Side-chain replacements in a minibinder against a methionine sulfoxide reductase

The starting design was a 69-residue minibinder that laid two helices against a bacterial peptide-methionine (S)-S-oxide reductase. Every structure and binding effect described here was predicted by computer, not measured.

Target sequence: MEKPDEKIAFGGSCHWCTEAIFQSLIGVKVVEQGFVATNTGLEDFSEAVIVHFSPEEISLKVLIEIHLRTHSSTVMHSRRNLYRSAVYTFSANQESEAKAILKNLQSGFSKQIITQVFPFGAFKRSRQEILDYYYSNPQKPFCKNNIDPKLKLLLKEFADVTDKEKLQHLNENY

Starting design: SRAMEARINRGVRKLLLRIVKALKAEAAGVRARIGAAPSQALYDELEYLEEMIDFNEKEIAEFEEKLRQ

This is the structural model for those sequences.
């Protein structure tokens, strides 16, 4: 029996950027754009995505590493309560695994990683009109200025898990 | 449940209000930069910010209507 698909959630930058990054990866099956809260009071919603992935095609470690490399994961800027730097986990085993991964990845960063692991509490999906923001029109100025540089990092440094066919438009500078 | 759904909607609306405040502050900053040195890139950024403000304000209004029901 093959391992079932898993899910994990990420926050740290605007969920349009985060959505596009994970939609560009081999082994990621669905990206749900929305907002995640961690507590029973539901007072701490932050922009986030839920990533559904095949662990046989892409590992949790690679997903977390990509997340850390594609947002300011060592910067405690003033808007962190809007864009909480987070990995949200769906089980105790996943929580333990994510914490170990963050500890092991620290050696690749010169500053302290401020990304934390939280239990998933609740999710609210974004309205349909803003889903698939990048891939519906990658020529928007926001996409070119704020998302393309992150997707180019995937092509350069995570090529073996990056869906190059989806990103052909970034290679049109022949 | 309806009670849980209402709690979620209130929580997200609270975040959206804070996001709109931040977007408006950013738009004011872009307007100041346009005043100092206009460029097509700055006009494009302002258009994006204003579109996002409008989108989020409409979502807030939708949640407010749901919460009144």

On the binder's first helix, Ile8, Val12, Leu15 and Leu16 covered a patch built around target Phe35 and Phe45, while Lys14 and Glu26 formed salt bridges with target Glu43 and Arg79, respectively. On the second helix, Tyr48 and Met52 rested against target Trp16, and Phe55 and Glu59 met the target loop carrying Arg127. Each candidate was made from the best design so far and compared with it.

1. When Val12→Trp + Phe55→Asp was modeled, the complex was strongly destabilized, and the binder could not be placed with confidence. Val12 had sat among target Phe35, Phe45 and Lys124, and Phe55 had leaned on target Ile130. Tryptophan may have been too large for the valine's niche, though this candidate alone could not separate the two replacements.

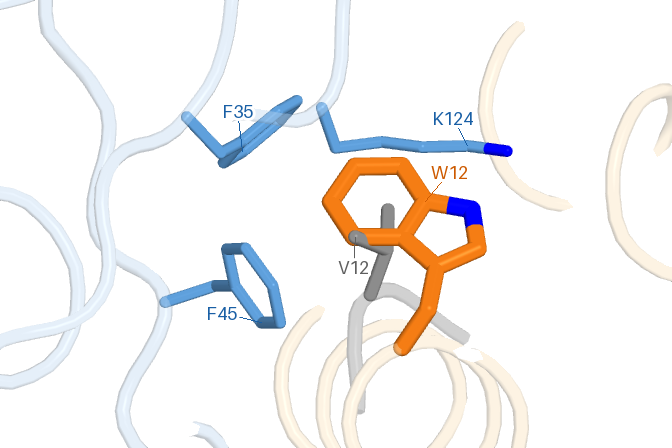
Val12→Trp beside target Phe35, Phe45 and Lys124, with the old side chain in gray, the new one in orange and target residues in blue. These views use one predicted model apiece and draw its polar contacts as dashes; the discussion ignores those that don't recur across predictions.

2. Ile8→Val + Val12→Gln was worth a look because it severely impaired predicted binding, leaving no reliable pose. Both original side chains had touched target Phe45 and Lys124. Shortening one and making the other polar plausibly eroded this hydrophobic patch, but either could have been responsible.

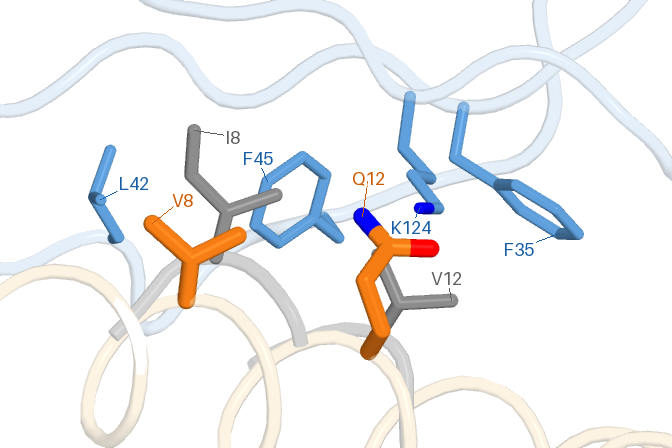
Ile8→Val + Val12→Gln, laid onto the earlier pose, with target Phe35, Leu42, Phe45 and Lys124.

3. With Glu59→Phe set against the starting design, the predicted advantage went to the starting design by a wide margin. The glutamate had lain along target Arg127. An aromatic ring can stack on arginine, but in this background the model found no convincing placement for the binder, so there were no new contacts to explain the loss.

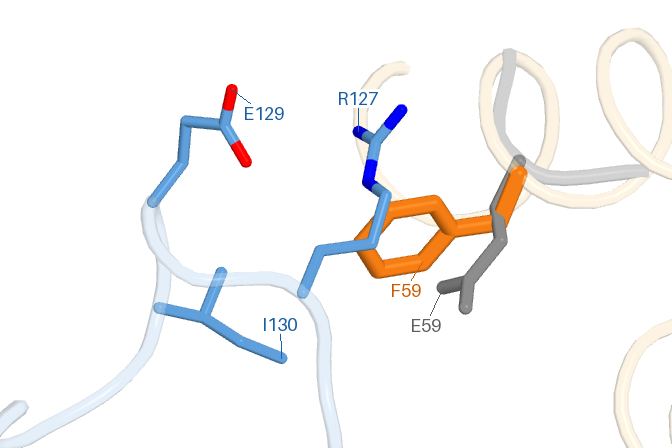
Glu59→Phe, laid onto the earlier pose, with target Arg127, Glu129 and Ile130.

4. With Gly11→Arg in place, recognition of the target was expected to deteriorate sharply. Gly11 had only grazed target Leu42 and Phe45, and the candidate had no dependable pose. Glycine's lack of a side chain may have let the helix approach closely, leaving little room for arginine.

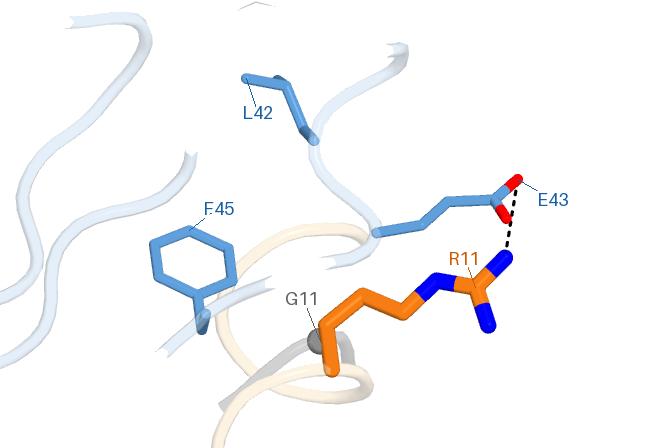
Gly11→Arg beside target Leu42, Glu43 and Phe45.

5. Taken on its own, Glu59→Met appeared to strongly disfavor binding in the model. The glutamate's contact with target Arg127 gave way to an uncertain pose. Two different uncharged side chains had now fared badly here, suggesting that the starting design, still the best so far, relied on negative charge near that arginine.

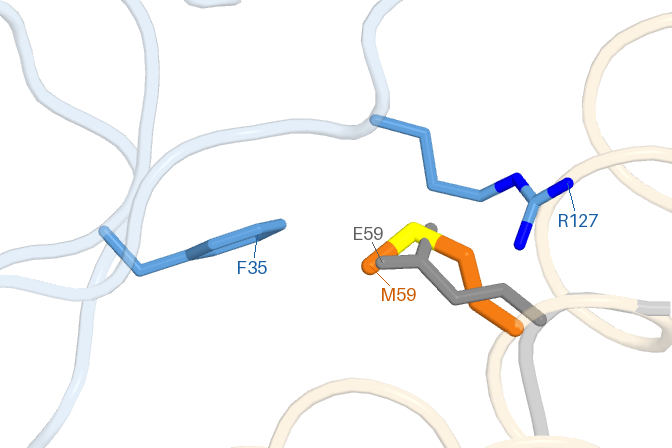
Glu59→Met beside target Phe35 and Arg127.

6. When Phe55→Asp was modeled alone, the complex was stabilized. Phe55 had made a backbone hydrogen bond to target Arg127; the aspartate formed a salt bridge with that residue and still touched target Ile130. Binder Met52 also gained contact with target Phe142. Charge pairing probably explained the gain, and the result pointed to Trp12 as the trouble in candidate 1. This became the best design so far.

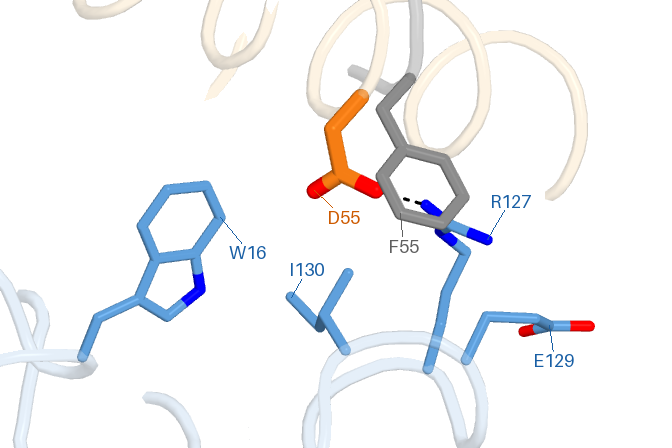
Phe55→Asp beside target Trp16, Arg127, Glu129 and Ile130.

7. Ile19→Met + Met52→Arg deserved attention because it greatly improved predicted binding. Met19 kept the isoleucine's contacts with target Glu47 and Leu82 and reached target Tyr83 as well. Met52 had lain against target Trp16 and Phe142, whereas Arg52 lay against target Cys14 and Trp16, formed a salt bridge with target Glu47 and hydrogen-bonded to target Tyr83. Binder Asp44 also gained a hydrogen bond to target Asn145. Arginine's long stem and charged tip seemed suited to this partly aromatic, partly acidic site, although the pair's effects were not separated here. Both were carried forward.

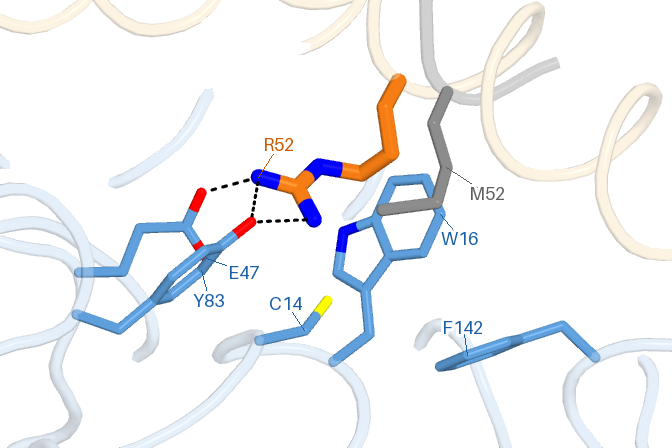
Met52→Arg among target Cys14, Trp16, Glu47, Tyr83 and Phe142.

8. Phe63→Gln against the best design so far was a predicted tie. The ring had rested on target Lys124, which the glutamine hardly reached. Binder Glu62 lost a salt bridge with target Arg127, while binder Lys58 no longer held its like charge near that arginine. The ring appeared dispensable, but the replacement was not kept.

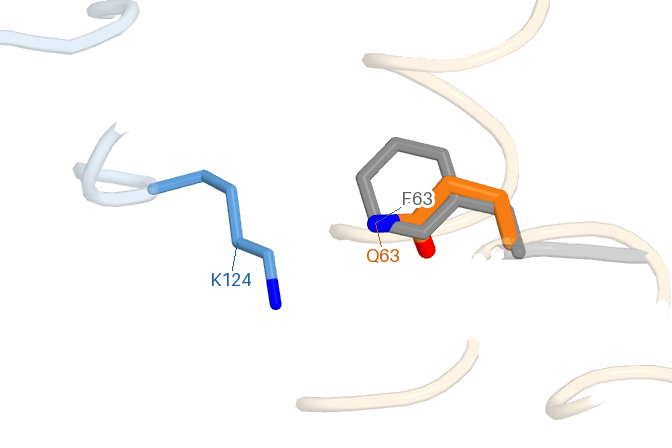
Phe63→Gln beside target Lys124.

9. With Ile8→Phe + Arg18→Met, recognition was predicted to deteriorate. Phe8 added target Phe123 to the isoleucine's contacts, and Met18 settled on target Leu82, which the arginine had only brushed. Binder Glu59 gained a salt bridge with target Lys124, but binder Asn9 lost its hydrogen bond to that lysine and binder Val12 came away from target Phe35. The larger ring may have displaced its neighbors. The pair was dropped.

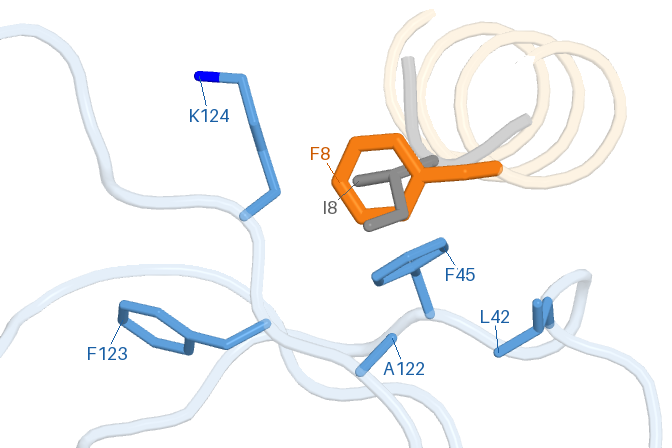
Ile8→Phe beside target Leu42, Phe45, Ala122, Phe123 and Lys124.

10. Taken together, Leu15→Val + Ala22→Gln appeared binding-neutral in the model. The shorter Val15 held on to target Phe45 but lost target Phe35 and Ser46, while Gln22 touched target Leu82 and hydrogen-bonded to the backbone of target Ser78. Binder Glu45 gained a salt bridge with target Arg79, but binder Met19 and Arg52 both let go of target Tyr83. Gains and losses may have canceled, and neither replacement was kept.

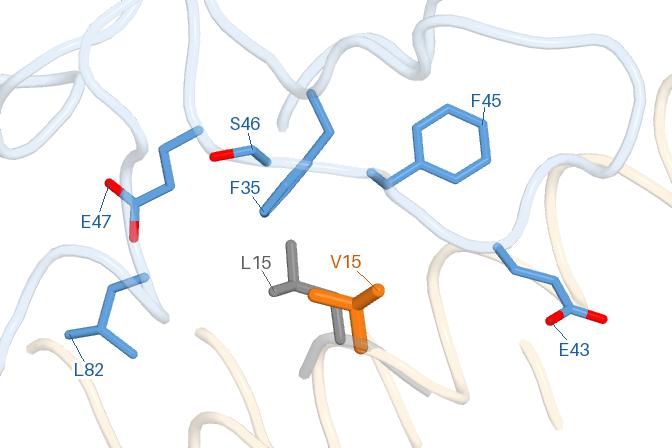
Leu15→Val beside target Phe35, Glu43, Phe45, Ser46, Glu47 and Leu82.

11. When Lys14→Met + Lys58→Tyr was modeled, the complex was destabilized. Met14 gave up the salt bridge with target Glu43 and found no lasting partner. Tyr58 stayed against target Arg127 and removed a like-charge pairing, but binder Glu62 lost its hold on that arginine. The lost salt bridges probably outweighed any relief from repulsion, and candidate 7 remained the best design so far.

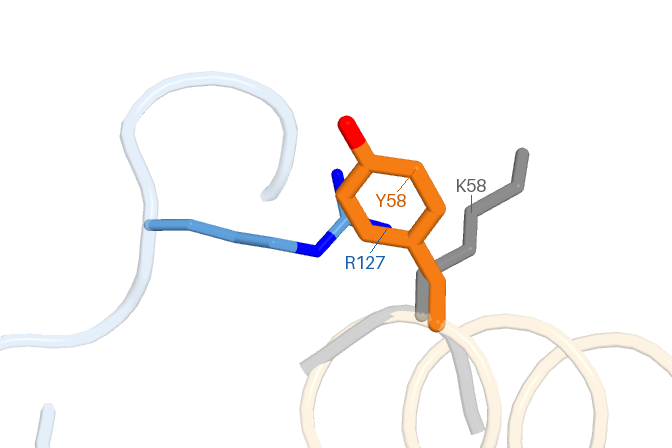
Lys58→Tyr beside target Arg127.

12. Ile8→Tyr + Glu26→Tyr was instructive because it impaired predicted binding despite making new contacts. Tyr8 reached target Leu42 and hydrogen-bonded to the backbone of target Phe123. Tyr26 lay against target Arg79 and Leu82, at the cost of the salt bridge to that arginine. As in candidate 9, binder Asn9 lost its bond to target Lys124 and binder Val12 left target Phe35, suggesting that a ring at position 8 disturbed the local fit. The missing charge could also have mattered, and the pair was set aside.

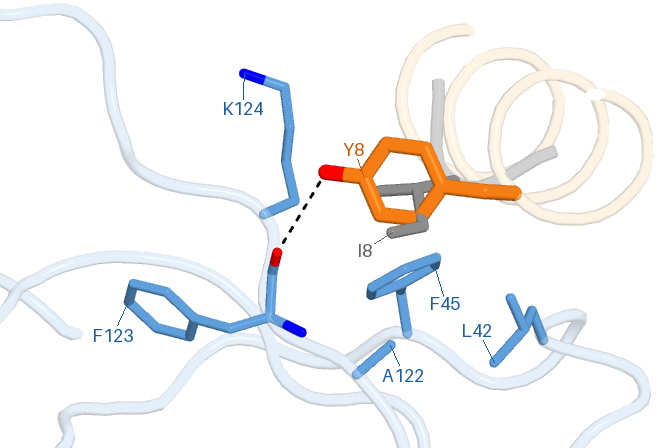
Ile8→Tyr beside target Leu42, Phe45, Ala122, Phe123 and Lys124.

13. With Glu59→Phe + Phe63→Leu set against the best design so far, the predicted advantage went to the candidate. Phe59 kept the glutamate's contacts with target Phe35 and Arg127 and added target Lys124, which the smaller Leu63 now scarcely met. Binder Asp55 gained a backbone hydrogen bond to target Arg127, though binder Glu62 lost its salt bridge there. Phe59 had fared very badly in candidate 3, so context mattered: perhaps Asp55 now supplied the negative charge, or Leu63 made room for the ring. Both replacements were carried forward.

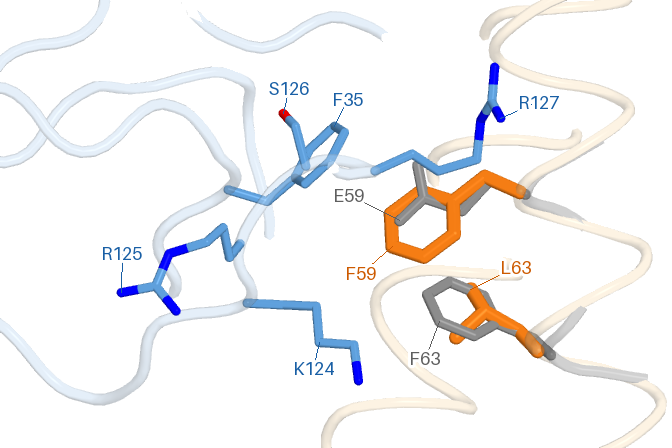
Glu59→Phe + Phe63→Leu beside target Phe35, Lys124, Arg125, Ser126 and Arg127.

14. Once Gly11→Asp + Glu62→Arg was introduced, predicted recognition deteriorated drastically, and no trustworthy pose emerged. Gly11 had skimmed target Phe45, while Glu62 had touched target Arg127, close to the like charge of target Glu129. Crowding at position 11 would agree with candidate 4, although a new positive charge beside target Arg127 might also have hurt.

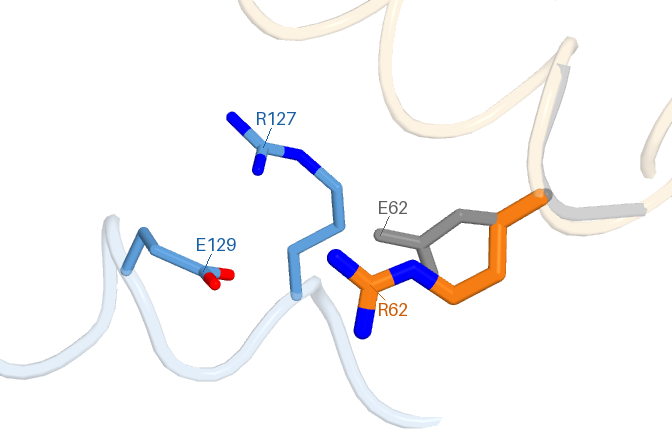
Glu62→Arg, laid onto the earlier pose, with target Arg127 and Glu129.

15. As a pair, Tyr48→Arg + Glu62→Gly appeared to heavily disfavor modeled binding. The binder took a different pose, in which Arg48 had no stable partner and Gly62 made a backbone hydrogen bond to target Asn146. Tyr48 had nestled against target Cys14, Trp16 and Phe142, so losing its ring was a plausible cause. Glycine, however, also removed the side chain that had met target Arg127 and may have loosened the helix.

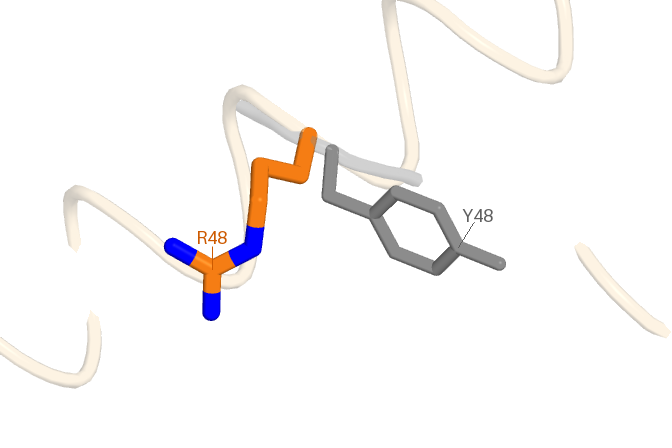
Tyr48→Arg, with the old binder laid onto the new pose.

16. When Arg18→Lys was modeled, the stability of the complex was essentially unaffected. The arginine had made only glancing contact with target Phe45, Asn81 and Leu82, and the lysine just brushed the last of these, as might be expected at a peripheral position. Binder Lys14 lost its salt bridge with target Glu43, suggesting that this bridge alone might not explain candidate 11. Candidate 13 stayed the best design so far.

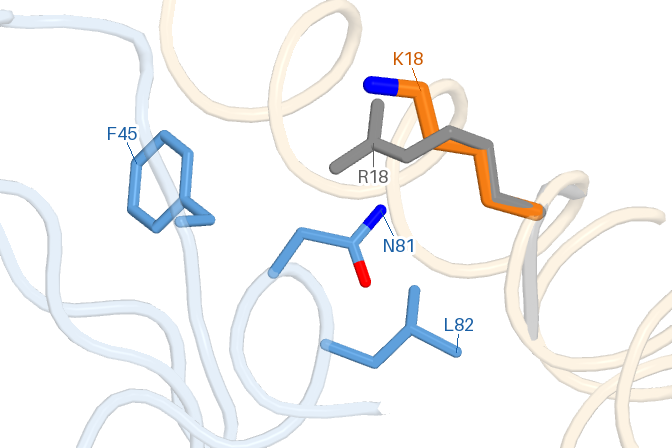
Arg18→Lys beside target Phe45, Asn81 and Leu82.

17. Arg52→Met merited a look because it greatly impaired predicted binding. The methionine kept none of the arginine's contacts with target Cys14, Trp16, Glu47 and Tyr83. The pose shifted, binder Tyr48 came off target Cys14 and Trp16, and binder Asp44 lost its bond to target Asn145. By undoing just one replacement from candidate 7, this comparison showed that Arg52 mattered in its own right, probably as an anchor for the second helix.

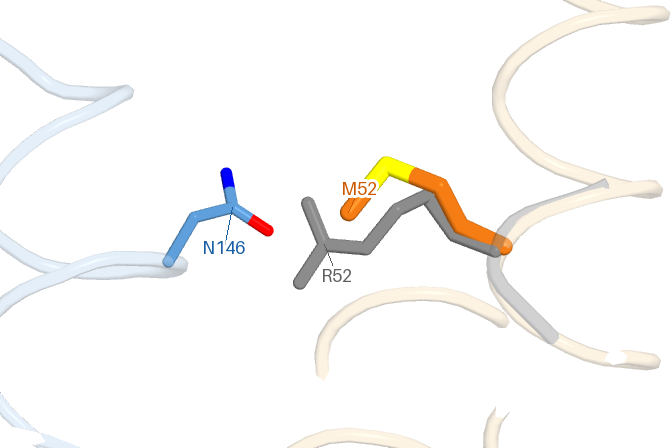
Arg52→Met, with the old binder laid onto the new pose and target Asn146 drawn.

The best design overall was candidate 13, which carried Ile19→Met + Met52→Arg + Phe55→Asp + Glu59→Phe + Phe63→Leu and was predicted to bind far better than the starting design.

Final design: SRAMEARINRGVRKLLLRMVKALKAEAAGVRARIGAAPSQALYDELEYLEERIDDNEKFIAELEEKLRQ

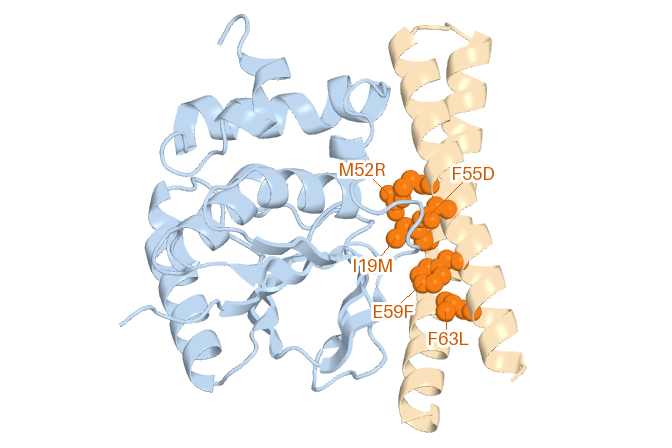
The whole final complex, with the target in pale blue, the binder in pale orange and side chains that differ from the start as orange spheres.

Against this target, the predictions most clearly favored two charged residues on the binder's second helix: arginine at 52, lying along target Trp16 and pairing with target Glu47, and aspartate at 55, pairing with target Arg127. The favored designs also kept an aromatic Tyr48 against target Trp16 and Phe142. Phenylalanine at 59 was favored only in company with Leu63, once Met19, Arg52 and Asp55 were present. Binder positions 18 and 63 tolerated some change.

On the first helix, the predictions favored moderately sized hydrophobic residues at 8 and 12 over the target's Phe35 and Phe45 patch, leucine or possibly valine at 15, and glycine at 11. Methionine at 19 belonged to the best design but was never tested alone. The predictions argued against a bulky side chain at 11, giving up Arg52, or removing the acid at 59 from the starting design. On the weaker evidence of paired replacements, they also disfavored rings at 8, large or polar residues at 12, losing the ring at 48, and trading peripheral salt bridges for uncharged side chains.